A glutamate on one helix of the target sat within reach of three residues of the starting binder at once. The target was a YCII-related domain-containing protein from Caldilineaceae, and the binder a helical minibinder of 92 residues.

Target sequence: MNGPVFVFFRMRQTEAWYQLSKEEQDTLNANVEKTMVRFGGKMTLLCHSSWSDERWGAFGVVEFPDGESVRQHNIALHELNWFRYIDSETMLGTPFPA

Starting binder: SEEEKAKEKYAKLLGEAGEKIANAKSDKEKEKAFDEFIDALVDFARAMNMSPQNLQKSLEEYLEWVRKELGKDEVNKAYEAVMEFLKERKQQ

Computed backbone of the complex, before any changes:
């Protein structure tokens, strides 16, 4: 095990997201939260960025305990069809050595 | 109250999932029961208006929170079963 993996992401909601009802949006968010918790994700940063960026409304960092947890989380997100509703770009990293 | 009803409901669901973890006969059953436990945990936190605050917890902190919040024997048993499951995963 290589220790924690940090996922930097930036994201925006798609037209499909805006066509969802409030209840559907809440259900999707709940399911993503369940997936993140299931695979040990901890969101260490989440920032609104729509006030300064015309495309990306939010960015953040999720810490996972290992690379396999990140892989399984991504598979689960695809199973939820998350990326129909959210465009995202990610960069993965590990801490600098102490 | 609605809060007390939620606590009673989710204590039962968490307890049942924890019991399934403890009694599971295969790794597949154990993983399924763990998923059920996590589903109930997140549902409870959302019923208690903990989102997105629950995202800022590690799973272990989340488990400690729910144990303190509910304080029931069946949840304490479930907590122990989940902690043992997590220790086993780390050793693999």
């Amino acid at each position: 095990m290589n220790g924690p993996v940090f996922v930097f992401f930036r994201m925006r909601q798609t037209e499909a997201w805006y066509q969802l009802s409030k209840e559907e949006q809440d259900t999707l968010n709940a399911n993503v939260e369940k997936t993140m918790v299931r695979f040990g994700g901890k969101m260490t940063l989440l920032c609104h960025s729509s006030w300064s960026d015309e495309r990306w409304g939010a960015f953040g960092v999720v810490e996972f305990p290992d690379g396999e947890s990140v892989r399984q989380h991504n598979i689960a997100l695809h199973e939820l069809n998350w990326f129909r509703y959210i465009d995202s770009e990610t960069m993965l990293g590990t801490p600098f050595p102490a | 109250s609605e809060e007390e009803k939620a606590k009673e409901k989710y204590a039962k669901l968490l307890g049942e999932a924890g019991e399934k973890i403890a009694n599971a006969k295969s790794d597949k059953e154990k993983e399924k029961a763990f998923d059920e436990f996590i589903d109930a945990l997140v549902d409870f936190a959302r019923a208690m208006n903990m989102s997105p605050q629950n995202l800022q917890k590690s799973l272990e902190e989340y488990l400690e929170w729910v144990r303190k919040e509910l304080g029931k024997d069946e949840v304490n048993k479930a907590y122990e079963a989940v902690m043992e499951f997590l220790k086993e995963r780390k050793q693999q």

All structures and binding effects here were computed, and would need confirming by experiment.

That glutamate, Glu33, formed a salt bridge with the binder's Arg46 and also met its Ser51 and Leu55. Along the same target helix, Lys34, Val37 and Arg38 faced the binder's second helix, which offered Ile38, Val42 and three aspartates. On the neighbouring target strand, Lys42 paired with the binder's Glu61. Each mutation was made in the binder, starting from the best design so far, the current lead.

## Mutant 1: I38L

With I38L in place, the target was predicted to be engaged less well than by the starting design. Ile38, on the binder's second helix, had rested against the target's Val37 and Arg38, whereas leucine lay against Lys34 and Arg38. The binder's Val42 also lost Val37, although Leu59 picked it up, and the salt bridges were reshuffled. Moving the side chain's branch point probably disturbed the local fit.

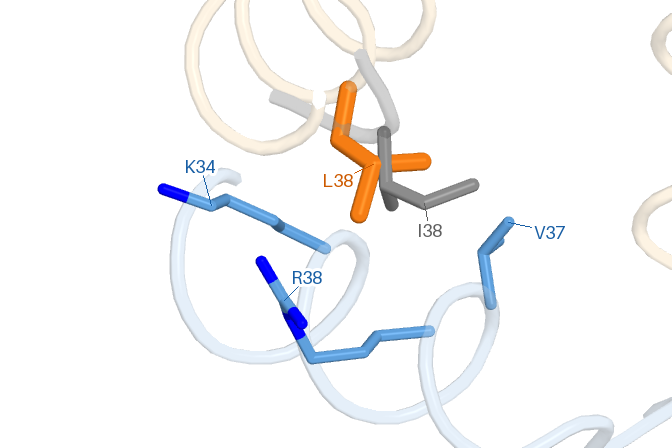
I38L beside the target's Lys34, Val37 and Arg38, with the old side chain gray, the new one orange and target residues blue. Only one of the repeated predictions is pictured each time, with dashes for its possible hydrogen bonds; a bond that most other predictions lack is treated as absent in the text.

## Mutant 2: D35Q, Q53F, K57M

Under D35Q, Q53F and K57M together, predicted binding improved, and this mutant became the current lead. In the binder's loop, Gln53 had made no lasting contact, but phenylalanine settled against the target's Val32, Glu33, Met36 and Met43, with a backbone hydrogen bond to Glu33. Gln35 still leaned on the target's Arg38, whose salt bridges to binder positions 35 and 39 gave way to one with Glu31. Met57 only grazed the target's Lys42. Covering a hydrophobic patch with a ring is an attractive explanation, but no mutation was tested alone.

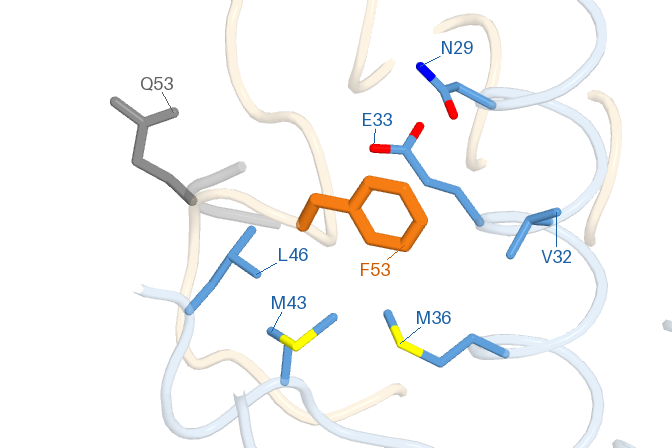
Q53F near the target's Val32, Glu33, Met36 and Met43, with the old binder laid onto the new pose.

## Mutant 3: R46N

With R46N, the binder appeared in the model to hold the target about as tightly, and the current lead stayed. Arg46, on the second helix, had hydrogen-bonded to the target's Asp26 backbone, lain against Ala30 and formed a salt bridge with Glu33. Asparagine made just a hydrogen bond to Glu33. The binder's Val42 gained contact with that glutamate while Phe53 lost its backbone bond to it, so a small rearrangement may have compensated for the shorter side chain.

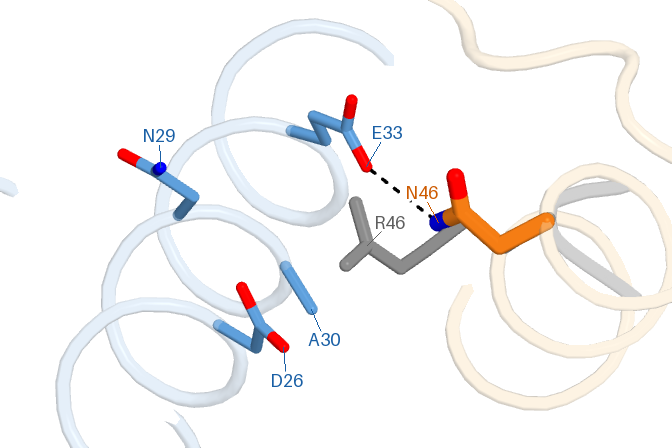
R46N with the target's Asp26, Asn29, Ala30 and Glu33.

## Mutant 4: V42A

Computed binding after V42A was far worse than that of the current lead. The binder's Val42 had been tucked against the target's Lys34 and Val37, and with alanine no reliable complex emerged. Removing two methyl groups presumably left a gap between the helices.

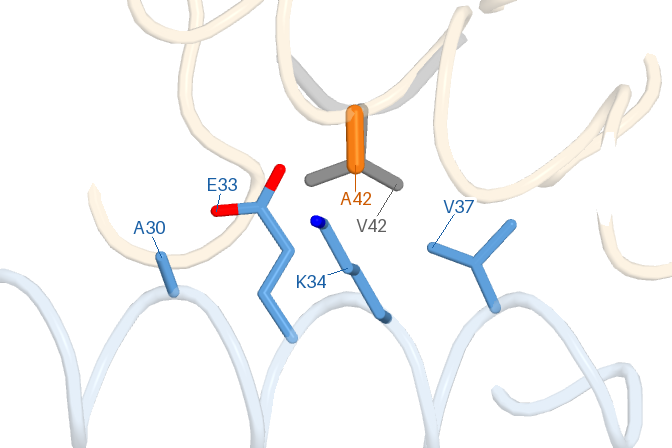
V42A facing the target's Ala30, Glu33, Lys34 and Val37.

## Mutant 5: R67K

With R67K, recognition of the target was expected to continue essentially unaltered. Neither side chain at this position on the binder's third helix made a persistent target contact, and the positive charge was conserved. The mutation was not kept.

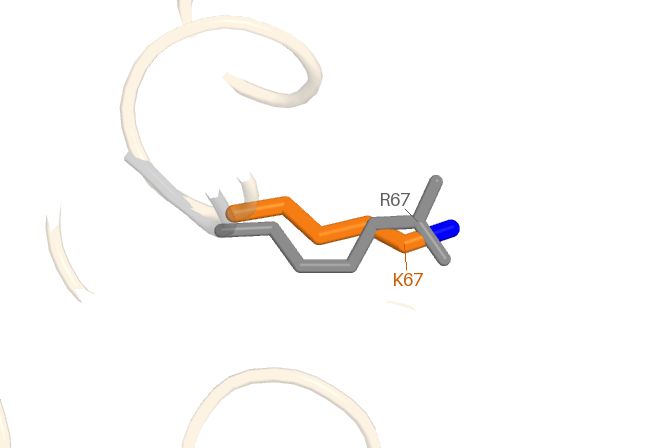
R67K, with no target residue close enough to be drawn.

## Mutant 6: R46Q

For the R46Q mutant, the predicted strength of binding shrank sharply. Glutamine merely brushed the target's Asp26, Ala30 and Glu33, making neither arginine's salt bridge nor asparagine's hydrogen bond. Lost charge alone cannot explain this, since asparagine is also neutral, so the placement of the polar group may have mattered more.

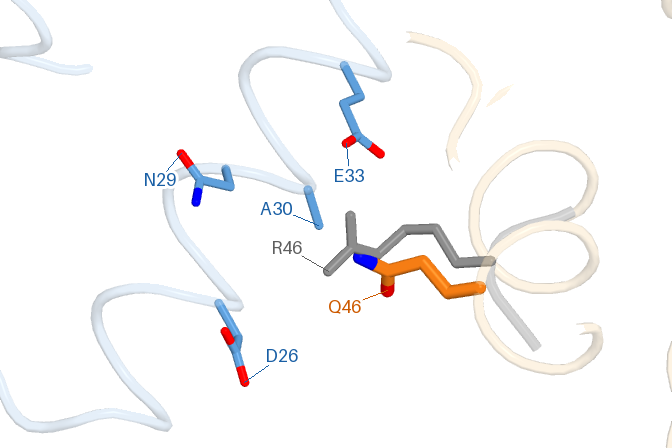
R46Q alongside the target's Asp26, Asn29, Ala30 and Glu33.

## Mutant 7: S58G

With S58G in place, the modelled binder engaged the target better, and it took over as the current lead. Ser58, in the loop before the binder's third helix, had only skimmed the target's Lys42, and glycine lay just as lightly against Gly41 and Lys42. The contacts do not explain the gain, though glycine may have allowed an easier backbone conformation.

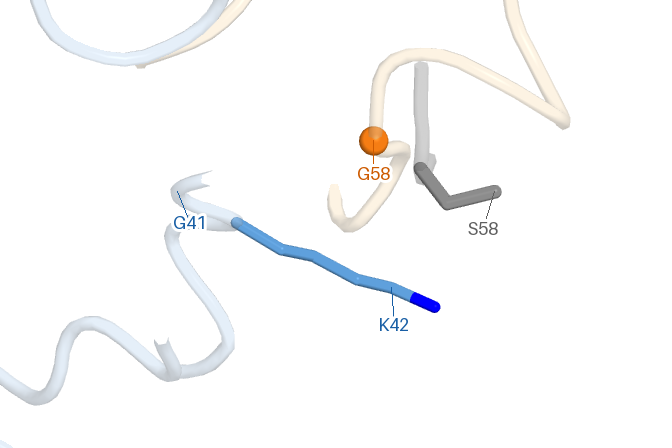
S58G next to the target's Gly41 and Lys42.

## Mutant 8: D39W

Under D39W, predicted binding was severely impaired. Asp39, on the binder's second helix, had lain against the target's Lys34, and the tryptophan mutant could not be placed on the target with confidence. A bulky indole probably crowded the two helices, besides removing a negative charge near the lysine.

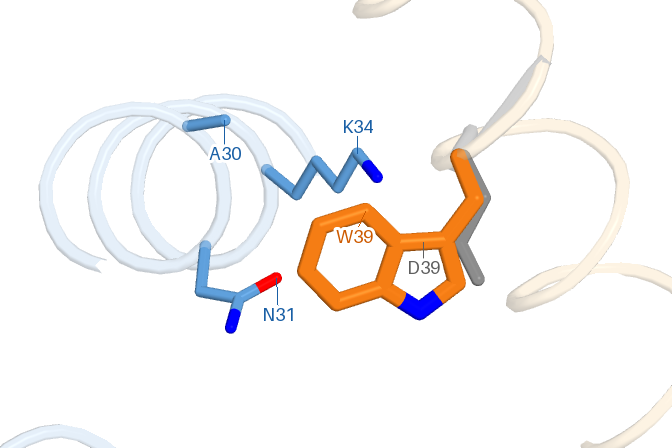
D39W laid onto the earlier design's pose, near the target's Ala30, Asn31 and Lys34.

## Mutant 9: I38L

With I38L, now made on the current lead, the binder appeared to bind much less tightly in the prediction. Isoleucine had touched the target's Lys34, Val37 and Arg38, and leucine kept only the last two. The binder also lost Phe34's contact with Arg38, Leu59's with Val37 and Phe53's backbone bond to Glu33. Leucine thus fell short in two backgrounds with different contact changes, suggesting that isoleucine's shape helped seat the whole helix.

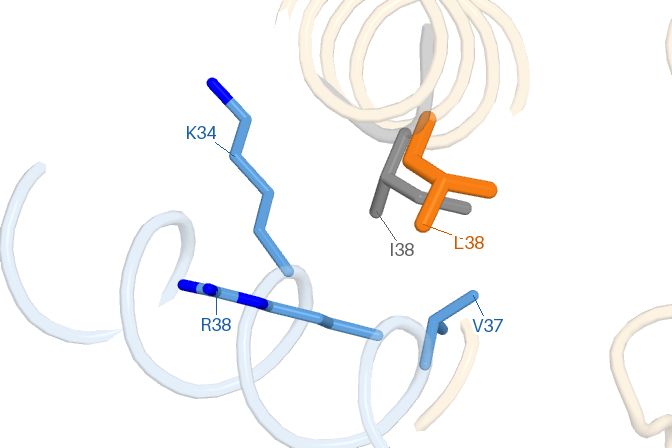
I38L against the target's Lys34, Val37 and Arg38.

## Mutant 10: I38Y, V42D, F53I

Computed binding after I38Y, V42D and F53I was far below that of the current lead, and no trustworthy pose was found. Tyrosine added bulk beside the target's Val37 and Arg38, aspartate put a charge where valine had met Val37, and isoleucine removed the ring from Met36 and Met43. Any of these could have done the damage.

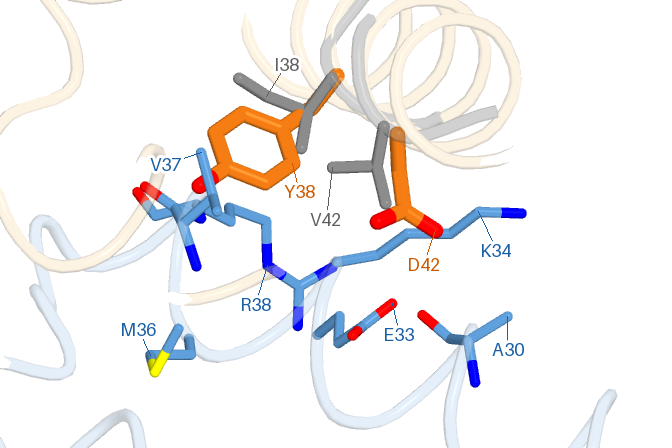
I38Y and V42D laid onto the earlier design's pose, with the target's Glu33, Lys34, Val37 and Arg38 nearby.

## Mutant 11: L59I

With L59I, recognition was predicted to carry on much as before, so the current lead was retained. Leu59, on the binder's third helix, had rested on the target's Val37, and isoleucine did likewise. A hydrophobic side chain of the same size apparently served here despite its different branching.

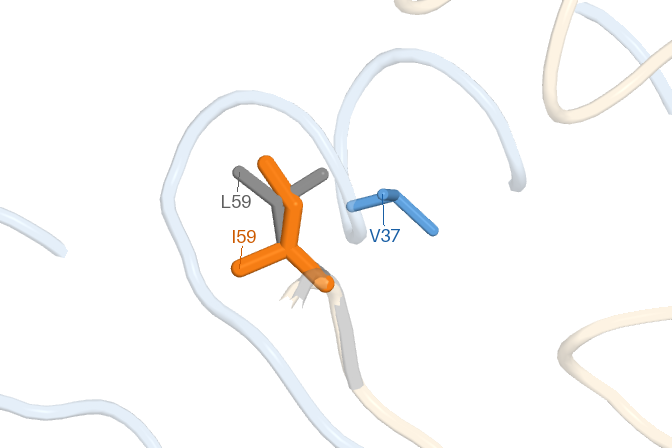
L59I beside the target's Val37.

## Mutant 12: L59V

For the L59V mutant, the modelled strength of binding fell. Valine still reached the target's Val37, so the contacts alone do not account for the drop. Since isoleucine was tolerated, the missing carbon is a likelier cause than branching, perhaps through looser packing.

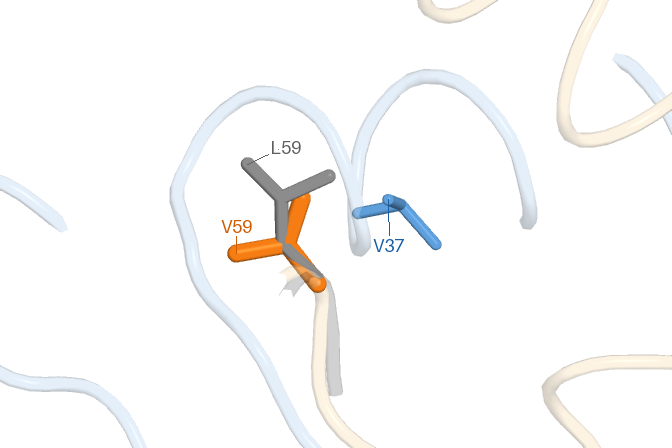
L59V beside the target's Val37.

## Mutant 13: R46K

With R46K in place, the target was predicted to be engaged far less well. In the current lead, the binder's Arg46 formed salt bridges to both Asp26 and Glu33 of the target, while bonding to the Asp26 backbone and lying on Ala30. Lysine kept only the Glu33 bridge. Its single amino group probably could not span the site as a guanidinium did, though that leaves unexplained why asparagine had sufficed in an earlier background.

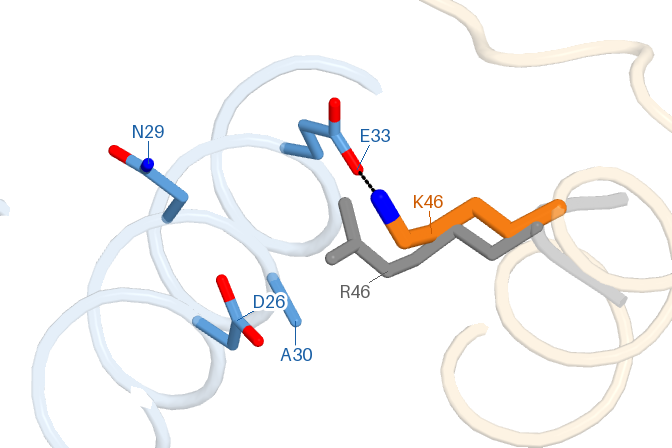
R46K with the target's Asp26, Asn29, Ala30 and Glu33.

## Mutant 14: F53Y, E61Y, R89T

Under F53Y, E61Y and R89T, predicted binding was badly impaired, leaving no dependable model of the complex. The first mutation added a hydroxyl to the ring lying on the target's Val32, Met36 and Met43. The second removed the acid paired with the target's Lys42, and the third replaced a fourth-helix arginine that scarcely reached the target's Arg38. A buried hydroxyl or a lost salt bridge could each be costly, but their effects could not be separated.

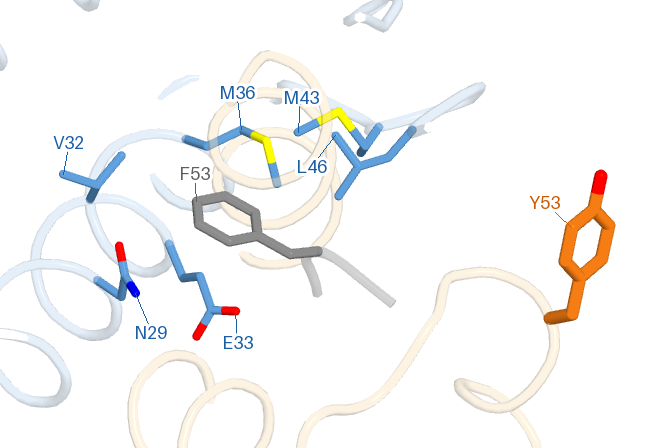
F53Y laid onto the earlier design's pose, near the target's Val32, Glu33, Met36 and Met43.

## Mutant 15: R46T

With R46T, the modelled binder appeared to hold the target much less tightly. Threonine kept no stable contact where arginine had linked the target's Asp26, Ala30 and Glu33. It was probably too short to reach either acid.

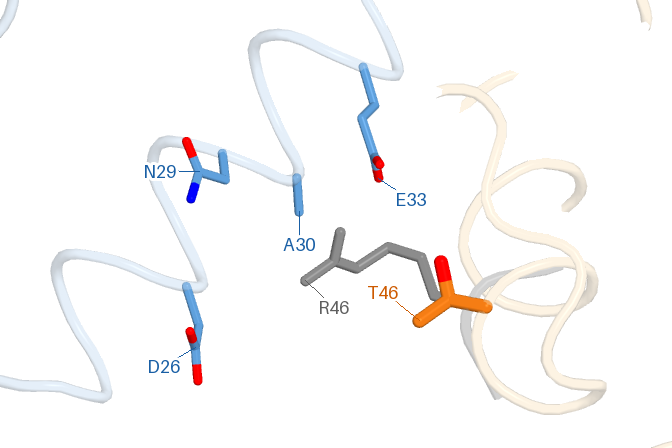
R46T opposite the target's Asp26, Asn29, Ala30 and Glu33.

## Mutant 16: F34W, S51Y, L59W

Computed binding after F34W, S51Y and L59W was much poorer than that of the current lead. The binder's Phe34 and Leu59 had packed against the target's Arg38 and Val37, respectively, but the tryptophans made only glancing contact, Trp59 also brushing Gly40. Tyr51, in the loop, touched the target's Glu33 as faintly as serine had. The larger rings seemingly fitted poorly, although none can be blamed individually.

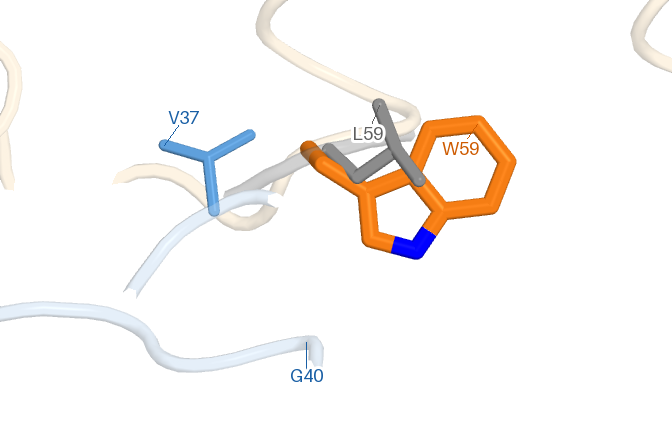
L59W near the target's Val37 and Gly40.

## Mutant 17: Q56P

With Q56P, recognition of the target was predicted to improve, and the mutation was carried forward. Gln56, in the binder's loop, had lain against the target's Thr44 and hydrogen-bonded to its backbone. Proline only skirted Lys42, Met43 and Thr44 of the target, so direct contacts do not explain the gain. Its ring restricts the backbone and may have steadied the loop carrying Phe53.

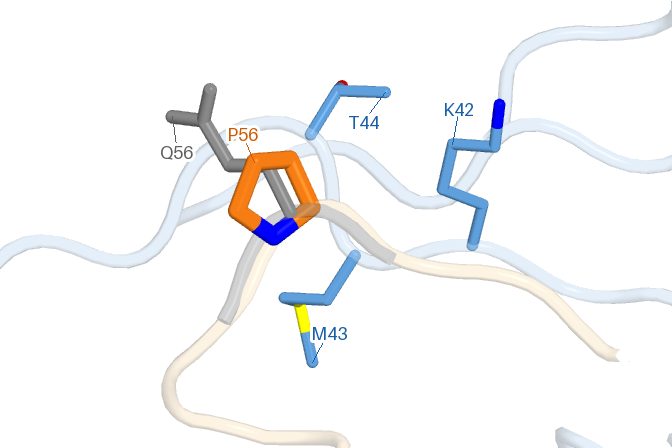
Q56P beside the target's Lys42, Met43 and Thr44.

## What the target wants

The best design overall carried D35Q, Q53F, Q56P, K57M and S58G. It was predicted to bind far better than the starting design, with a confidently modelled interface.

Final binder: SEEEKAKEKYAKLLGEAGEKIANAKSDKEKEKAFQEFIDALVDFARAMNMSPFNLPMGLEEYLEWVRKELGKDEVNKAYEAVMEFLKERKQQ

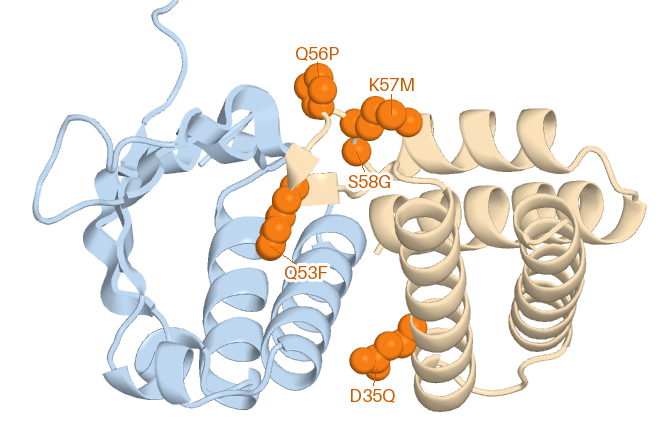
The whole final complex, with the target pale blue, the binder pale orange and side chains that differ from the start as orange spheres.

The predictions favored closely fitted aliphatic side chains around the target's Lys34, Val37 and Arg38: isoleucine at binder position 38, valine at 42, and leucine or isoleucine at 59. Phenylalanine at 53 covered the target's Val32, Met36 and Met43, though its contribution was never isolated. In the same loop, proline at 56 and glycine at 58 each helped, possibly by shaping the backbone.

Around this core, the favored design offered complementary charges. Its Arg46 spanned the target's Asp26 and Glu33, and asparagine was the only tested substitute that held up. Its Glu31, Asp43 and Glu61 paired with the target's Arg38, Lys34 and Lys42, respectively, although none of these pairs was tested alone.

The predictions argued against shrinking binder positions 42 or 59, using leucine at 38, or putting glutamine, lysine or threonine at 46. They also disfavored tryptophan at 39 and every combination that added a tyrosine or tryptophan to the interface.